Biochemist: The target is a bacterial PepSY domain-containing protein.

Target sequence: MKLFPFALLLAFATTAAFAGPACHVPKDKWMKEADFKAMIEAQGYKIKTFKVSKGECYEIYGTDKEGKKVEIYFDPATGAPIQQH

Starting binder sequence: MRYKVVAMKVEKEKQYYLLVQLKENGKQYNLLIRVPEELEEKFRKAKREVKRIIRESKSAEEAAKRIKELMEEYKKENPDISVLFVEINQ

Predicted starting complex, target first:
Amino acid sequence: MKLFPFALLLAFATTAAFAGPACHVPKDKWMKEADFKAMIEAQGYKIKTFKVSKGECYEIYGTDKEGKKVEIYFDPATGAPIQQH
Amino acid sequence: MRYKVVAMKVEKEKQYYLLVQLKENGKQYNLLIRVPEELEEKFRKAKREVKRIIRESKSAEEAAKRIKELMEEYKKENPDISVLFVEINQ
Repeated sequence: MKLFPFALLLAFATTAAFAGPACHVPKDKWMKEADFKAMIEAQGYKIKTFKVSKGECYEIYGTDKEGKKVEIYFDPATGAPIQQH
Repeated sequence: MRYKVVAMKVEKEKQYYLLVQLKENGKQYNLLIRVPEELEEKFRKAKREVKRIIRESKSAEEAAKRIKELMEEYKKENPDISVLFVEINQ
């Protein structure tokens, strides 16, 4: 009698770090950084930190017009905010 | 139609910016014009004309189209002027 041991598939522990959203916009379509910052500030945001994310989005850390701390990703061509979880 | 017109100067960049946001029926239009500080008179005129277009227009779509056309005319006359137009659907 041979019992087949169930194969324990060692699921590779893929550390699925959330790298943030992916924008995939050709660089020649991007807003100039200064123009993007001006547009966001005109909307009432205060930018503490600006960077290009790993997903090649514009990203800010700062406050909204109510002073609430926010971290927001934006499409670098349109300046539209990107919904994330 | 709901709208916002924001004029600002970014001293470090020596530029004036006019942001126009128009919202209607789940659509948003963002228009941004950048004008060198040396062209302050043209910036003031652009702001006045944008406000007139918004008042005269019957819809956000009409206003956005007319403002885009205005801003493109400014860009043609002055290559240092920059224009961005974005439509965002919800």

All structures and outcomes here are computed, not measured, and real binding may differ.

In the first step, is a binder with methionine in place of both Gln28 and Leu32 predicted to improve on the starting design?

Structural biologist: No, it is a large predicted setback, so the start remains the incumbent, our best design so far. Binder Leu32 rests against target Asp35 and Met39, while binder Gln28 has no lasting contact. The variant cannot be placed reliably on the target. Losing the leucine's fit is the likelier cause, but the substitutions come together.

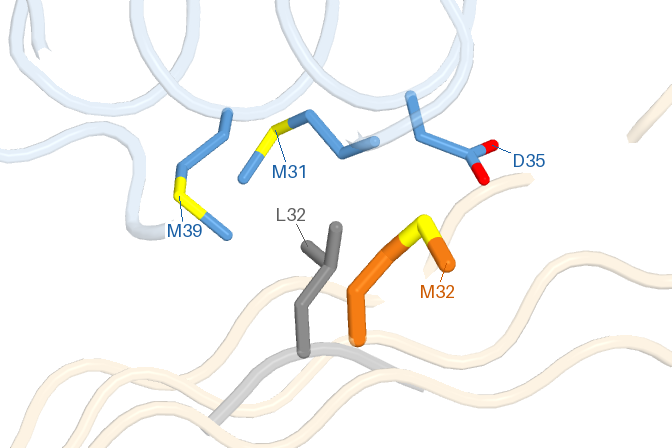
Methionine in place of binder Leu32, with the old side chain gray, the new one orange, and target Met31, Asp35 and Met39 blue. In every panel, a dashed line is a polar contact in that particular model; the description keeps to bonds found in a majority of the models.

Biochemist: How does glutamate in place of Gln21 affect the binder's affinity?

Structural biologist: Predicted affinity falls sharply. Gln21, on the binder's second strand, lies against target Gln43. Glutamate keeps the shape but adds a negative charge, and in this sequence no convincing bound arrangement emerges.

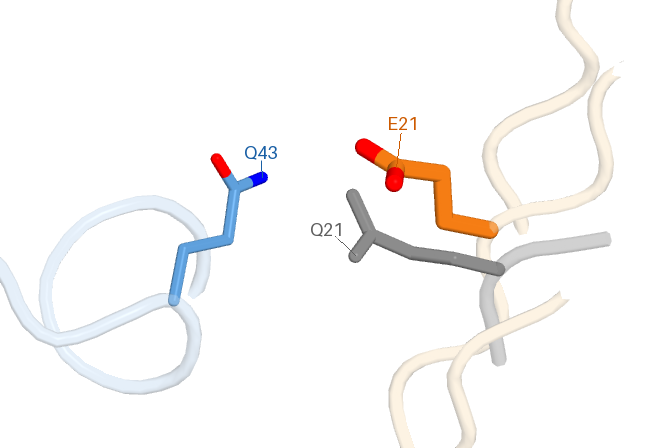
Glutamate in place of binder Gln21, with target Gln43.

Biochemist: Do arginine in place of Tyr17 and tyrosine in place of Arg34 enhance affinity over the incumbent?

Structural biologist: No, expected affinity is greatly diminished. Binder Tyr17 touches target Ala38 and hydrogen-bonds to target Asp35, which also forms a salt bridge with binder Arg34. The swap leaves the binding geometry uncertain, suggesting that these side chains cannot simply trade places.

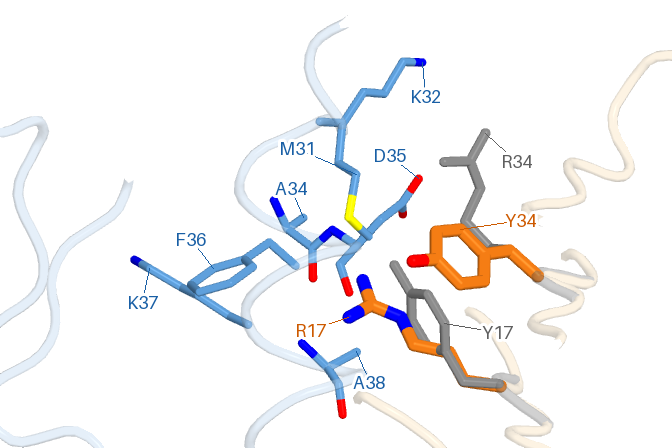
Arginine in place of binder Tyr17 and tyrosine in place of Arg34, overlaid on the earlier pose near target Lys32, Asp35 and Ala38.

Biochemist: Is glutamate in place of binder Phe85 predicted to be an improvement?

Structural biologist: Yes, and it becomes the incumbent. Neither side chain holds a contact with the target, so the benefit is presumably indirect. Nearby on the fourth strand, binder Glu87 gains a backbone-to-backbone hydrogen bond with target Thr78, and binder Val86 moves from that threonine to target Met31 and Met39. Binder Leu84 and Leu19 lose touch with those respective methionines.

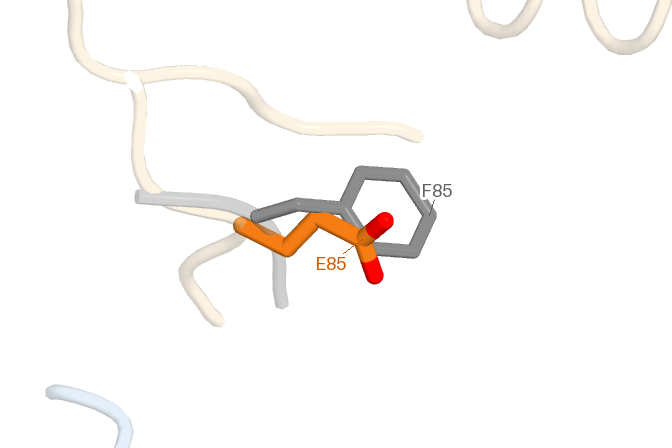
Glutamate in place of binder Phe85.

Biochemist: With Glu85 now in the binder, what does glutamate in place of Gln21 do to affinity?

Structural biologist: Computed affinity again drops steeply, with no dependable placement on the target. Binder Gln21 has no persistent target contact in this incumbent, so a lost contact does not explain the result.

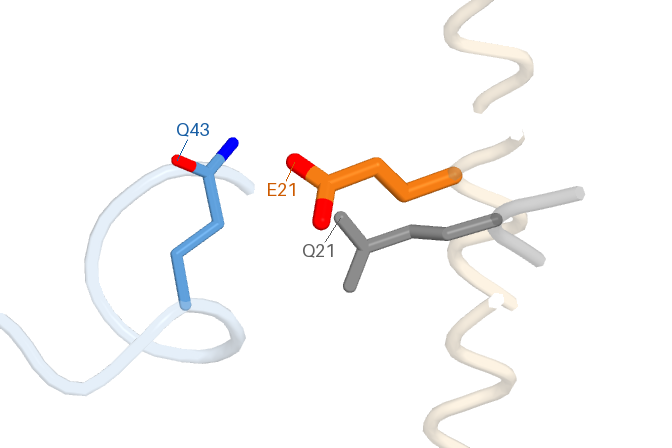
Glutamate in place of binder Gln21, shown with target Gln43.

Biochemist: Does the binder show enhanced affinity with proline in place of Ala7 and arginine in place of Val10?

Structural biologist: Yes, predicted affinity is enhanced, and both carry forward. On the binder's first strand, Val10 only grazes target Ala38, whereas arginine lies against it and reaches target Glu41 to form a salt bridge. Position 7 makes no steady contact either way. Binder Asn30, Leu84 and Val86 pick up target Met39, Met31 and Thr78 respectively, while binder Glu13 leaves target Ala34 and binder Tyr17 leaves target Asp35. The salt bridge is an appealing explanation, though this step does not isolate it.

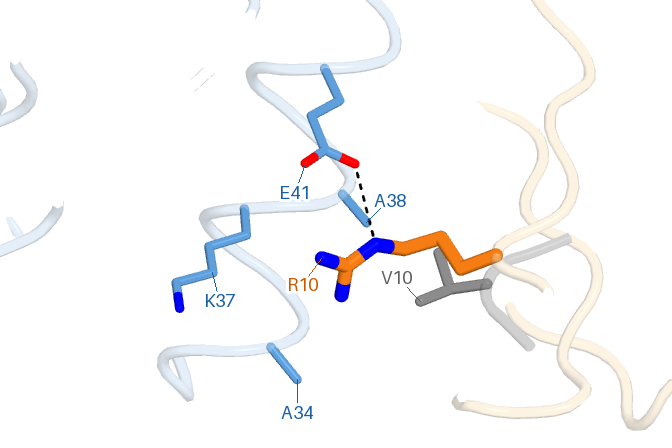
Arginine in place of binder Val10, with target Ala38 and Glu41.

Biochemist: Would aspartate in place of Arg10, with phenylalanine in place of Met71, improve on that binder?

Structural biologist: No, the prediction is far worse. Aspartate loses the arginine's contacts with target Ala38 and Glu41, plausibly because it is short and shares the glutamate's charge. Binder Asn30 also leaves target Met39. Position 71, in the binder's second helix, stays clear of the target, though an indirect effect is possible.

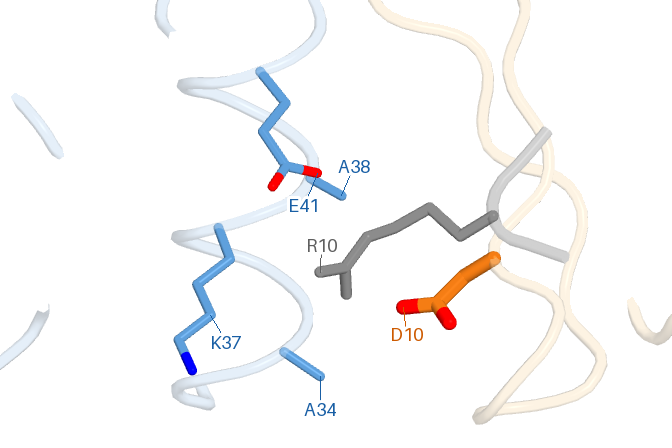
Aspartate in place of binder Arg10, with target Ala38 and Glu41.

Biochemist: Evaluate aspartate in place of Arg10 when the binder also has valine in place of Ile88.

Structural biologist: Modelled affinity decreases greatly, and no trustworthy complex emerges. Aspartate cannot keep the salt bridge to target Glu41, and valine shortens the side chain that meets target Ala80. Their shares of the loss cannot be separated.

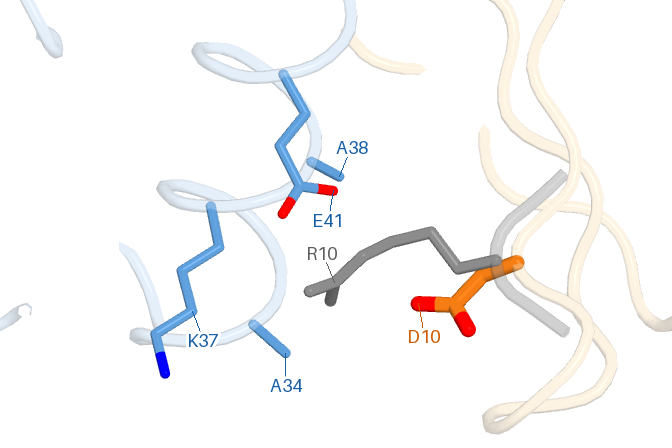
Aspartate in place of binder Arg10, overlaid on the earlier pose near target Ala38 and Glu41.

Biochemist: Does asparagine in place of binder Gln21 enhance affinity?

Structural biologist: No, predicted affinity is diminished. Glutamine just brushes target Gln43, and asparagine, one carbon shorter, seems unable to reach it. Binder Asn30, Leu84 and Val86 also lose the contacts they gained in step six, while binder Glu13 and Tyr17 return to target Ala34 and Asp35.

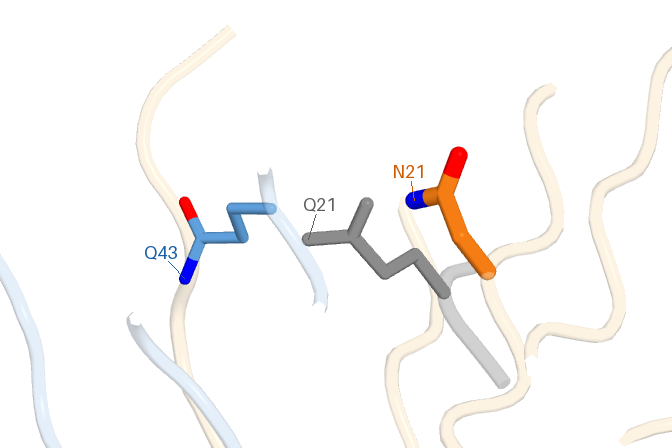
Asparagine in place of binder Gln21, with target Gln43.

Biochemist: Is restoring valine in place of binder Arg10 expected to be an improvement?

Structural biologist: No, it is a predicted step backward. The salt bridge to target Glu41 disappears, valine only skims target Ala38, and the binder shifts. Its Asn30, Val86 and Ile88 lose contacts, although its Glu13 and Tyr17 regain theirs. Since binder Pro7 stays, this step shows that the arginine itself contributes.

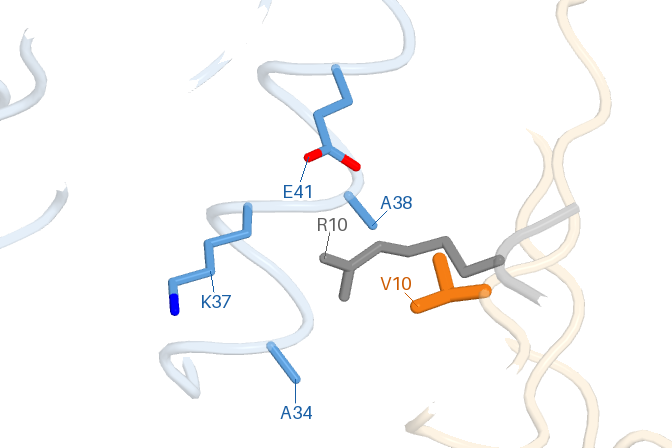
Valine in place of binder Arg10, with target Ala38 and Glu41.

Biochemist: What happens to the binder's affinity with tyrosine in place of Arg10, lysine in place of Glu13 and arginine in place of Glu87?

Structural biologist: It is predicted to decrease greatly. Tyrosine hardly reaches target Glu41 and has no positive charge to offer it. The binder's loop residue 13 loses a faint touch on target Ala34, its residue 87 still grazes target Thr78, and its Asn30 leaves target Met39. The missing salt bridge probably accounts for part of the loss.

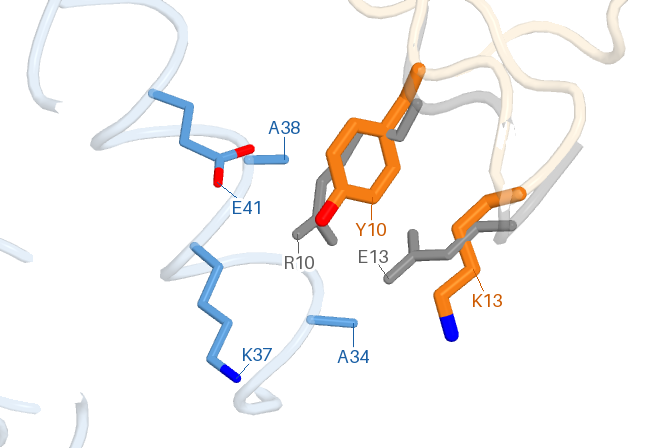
Tyrosine in place of binder Arg10 and lysine in place of Glu13, with target Ala34 and Glu41.

Biochemist: Is the binder's affinity enhanced by lysine in place of Arg2, serine in place of Pro7 and glutamine in place of Arg10?

Structural biologist: No, computed affinity is much diminished. Glutamine settles against target Ala34 and hydrogen-bonds to its backbone, giving up target Ala38 and Glu41. Binder positions 2 and 7 have no stable target contact before or after. Binder Glu13 and Tyr17 again recover contacts as Asn30 loses its own. The added hydrogen bonds apparently do not replace the charge pair, though the other substitutions may matter too.

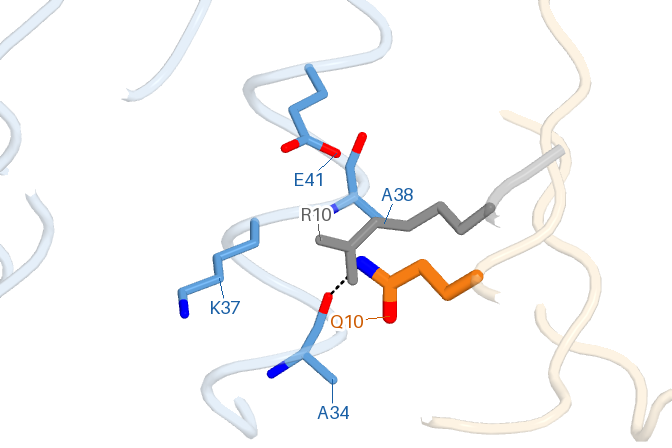
Glutamine in place of binder Arg10, with target Ala34, Ala38 and Glu41.

Biochemist: Are lysine in place of Arg34 and valine in place of Ile88 predicted to improve the binder?

Structural biologist: No, they set it back a long way. Yet lysine keeps the salt bridge to target Asp35, and valine still meets target Ala80. The lysine also sits near target Lys32, where repulsion is possible. Binder Asn30 loses target Met39, and binder Glu13 closes on target Ala34. These modest changes do not fully explain so large a drop.

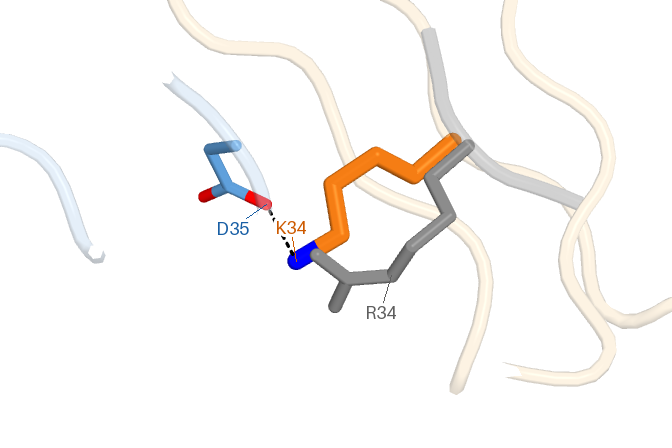
Lysine in place of binder Arg34, with target Asp35.

Biochemist: Assess the binder's affinity with isoleucine in place of Met8, aspartate in place of Leu19 and serine in place of Gln21.

Structural biologist: Expected affinity plunges, and the binder has no clear position on the target. In the incumbent, Met8 covers target Ala38, Glu41 and Ala42, Leu19 covers target Ala42 and Gln43, and Gln21 brushes that same glutamine. Burying aspartate against this helix is probably costly, but isoleucine's branching and serine's short reach could also hurt.

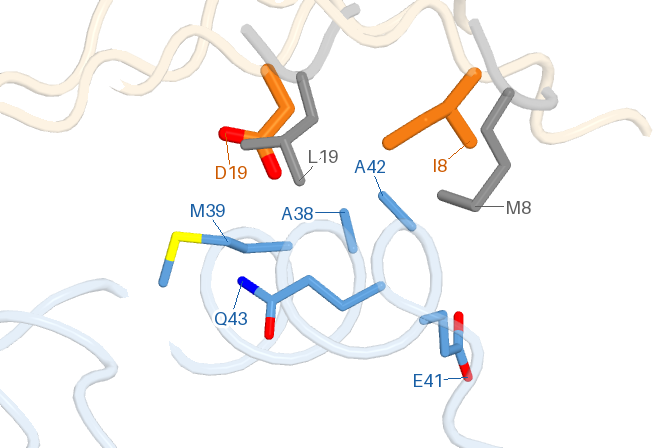
Isoleucine in place of binder Met8 and aspartate in place of Leu19, with target Ala38, Ala42 and Gln43.

Biochemist: Does the binder gain affinity with tyrosine in place of Arg10, serine in place of Gln21 and histidine in place of Ile88?

Structural biologist: No, predicted affinity is far lower. The substitutions remove the charged partner of target Glu41, shorten the residue beside target Gln43, and put a polar ring where isoleucine meets target Ala80. Any could contribute, and the complex is too uncertain to reveal new contacts.

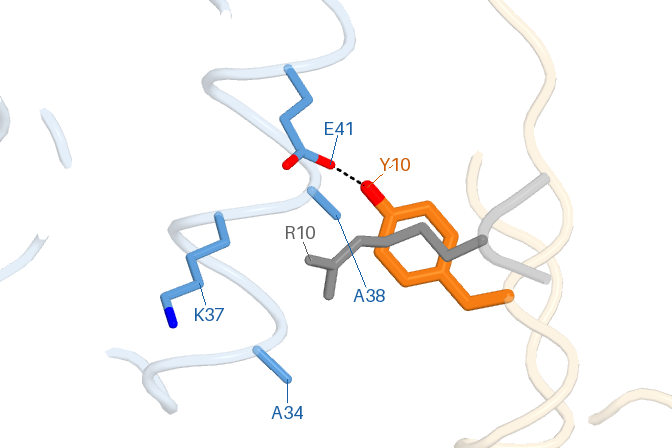
Tyrosine in place of binder Arg10, with target Ala38 and Glu41.

Biochemist: Would lysine in place of Arg10, glutamate in place of Gln21 and asparagine in place of Arg34 improve on the incumbent?

Structural biologist: Yes, this is a predicted improvement, and all three carry forward. Binder Lys10 keeps the salt bridge to target Glu41, though it no longer lies against target Ala38. Binder Glu21 hydrogen-bonds to target Gln43, whose amide can donate to a carboxylate. Binder Asn34 gives up the salt bridge to target Asp35, which is evidently dispensable here. Glu21 alone fares very badly in two earlier backgrounds, so its effect seems to depend on the surrounding sequence, and no single substitution can take the credit.

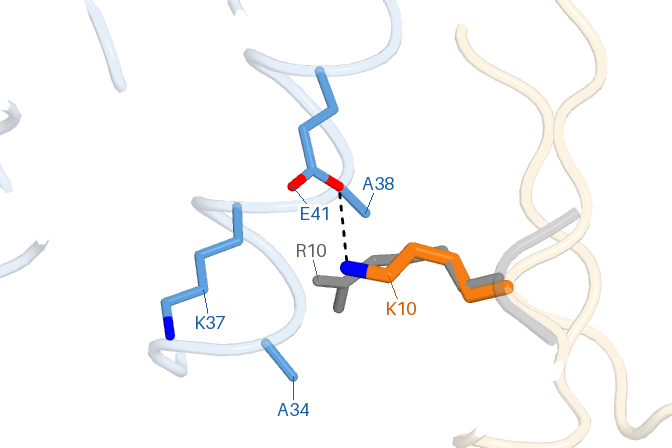
Lysine in place of binder Arg10, with target Ala38 and Glu41.

Biochemist: How does methionine in place of binder Ile88 affect affinity?

Structural biologist: There is no discernible predicted effect, so the incumbent keeps isoleucine. Methionine retains target Ala80 and also reaches target Thr78. Either sizeable hydrophobic side chain seems adequate, and the added contact brings no evident benefit.

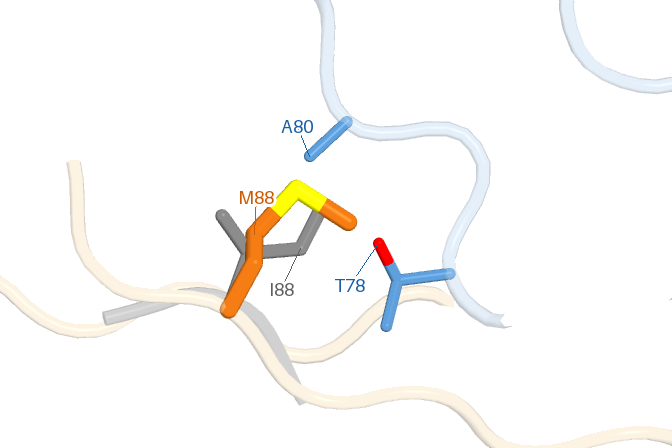
Methionine in place of binder Ile88, with target Thr78 and Ala80.

Biochemist: Do phenylalanine in place of Leu19 and serine in place of Val86 enhance the binder's affinity?

Structural biologist: No, modelled affinity is diminished. Phenylalanine touches target Met39, Ala42 and Gln43 just as leucine does, and serine stays on target Thr78, adding a hydrogen bond to its backbone. Binder Lys10 gains target Ala38, and binder Tyr17 regains target Asp35. However, binder Glu21 loses its hydrogen bond, and binder Met8 and Asn30 part from target Glu41 and Met39 respectively. The bulkier ring may disturb its neighbours, though serine could share the blame.

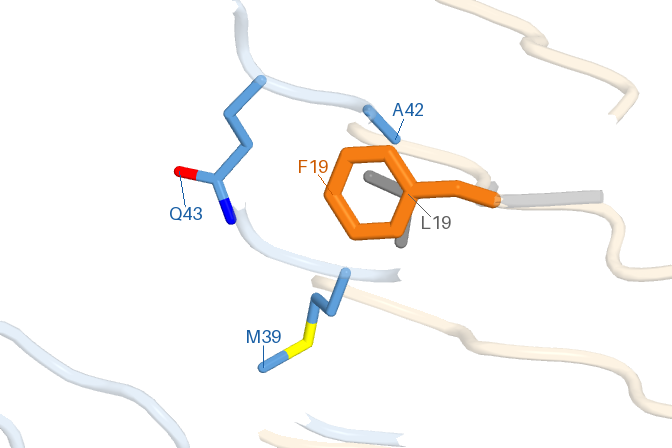
Phenylalanine in place of binder Leu19, with target Met39, Ala42 and Gln43.

Biochemist: Is asparagine in place of binder Leu32 predicted to be an improvement?

Structural biologist: No, it is a large step backward, with no credible bound arrangement. Leucine, on the binder's third strand, sits against target Asp35 and Met39. Asparagine is similar in size but polar, and probably suits the methionine poorly. Together with the first step, this suggests that both leucine's shape and its hydrophobicity matter.

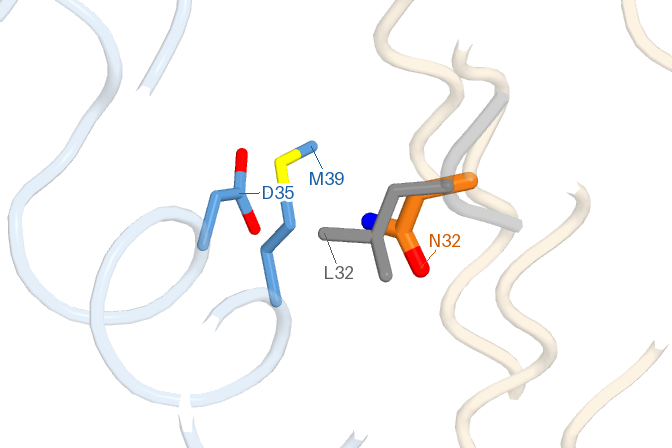
Asparagine in place of binder Leu32, overlaid on the earlier pose near target Asp35 and Met39.

Biochemist: Which design is best overall?

Structural biologist: The incumbent from step sixteen: MRYKVVPMKKEKEKQYYLLVELKENGKQYNLLINVPEELEEKFRKAKREVKRIIRESKSAEEAAKRIKELMEEYKKENPDISVLEVEINQ

It differs from the start by carrying Pro7, Lys10, Glu21, Asn34 and Glu85. It is predicted to be far better than the start, and its interface is modelled with confidence.

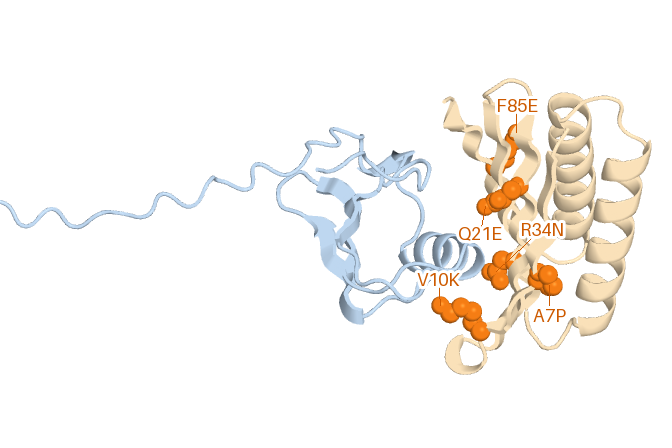
The final complex, with the target pale blue, the binder pale orange, and side chains that differ from the start as orange spheres.

Biochemist: What does this target want from a binder?

Structural biologist: The predictions favor a largely hydrophobic sheet face laid across the target helix spanning Asp35 to Gln43. Binder Val6, Met8, Tyr17, Leu19 and Leu32, joined by Asn30, cover target Ala38, Met39 and Ala42. Binder Leu84, Val86 and Ile88 meet the target's loop residues Met31, Thr78 and Ala80. Several of these positions are never varied, so their importance is inferred from contacts alone.

On the binder, the predictions also favor a long, positive side chain at position 10 to pair with target Glu41, leucine at 19 and 32, and isoleucine or methionine at 88. Position 21 seems to need a polar side chain long enough to reach target Gln43, with glutamate favored only alongside binder Lys10 and Asn34. Glutamate at binder position 85 helps without a direct contact.

They argue against neutral or acidic residues at binder position 10, shorter ones at 21, and polar replacements for the interface leucines. Valine at 88 is suspect, though it never appears alone. Extra polar contacts are no guarantee either: the hydrogen bond from binder Tyr17 to target Asp35 returns in several variants with weaker predicted binding, and the best design does without it.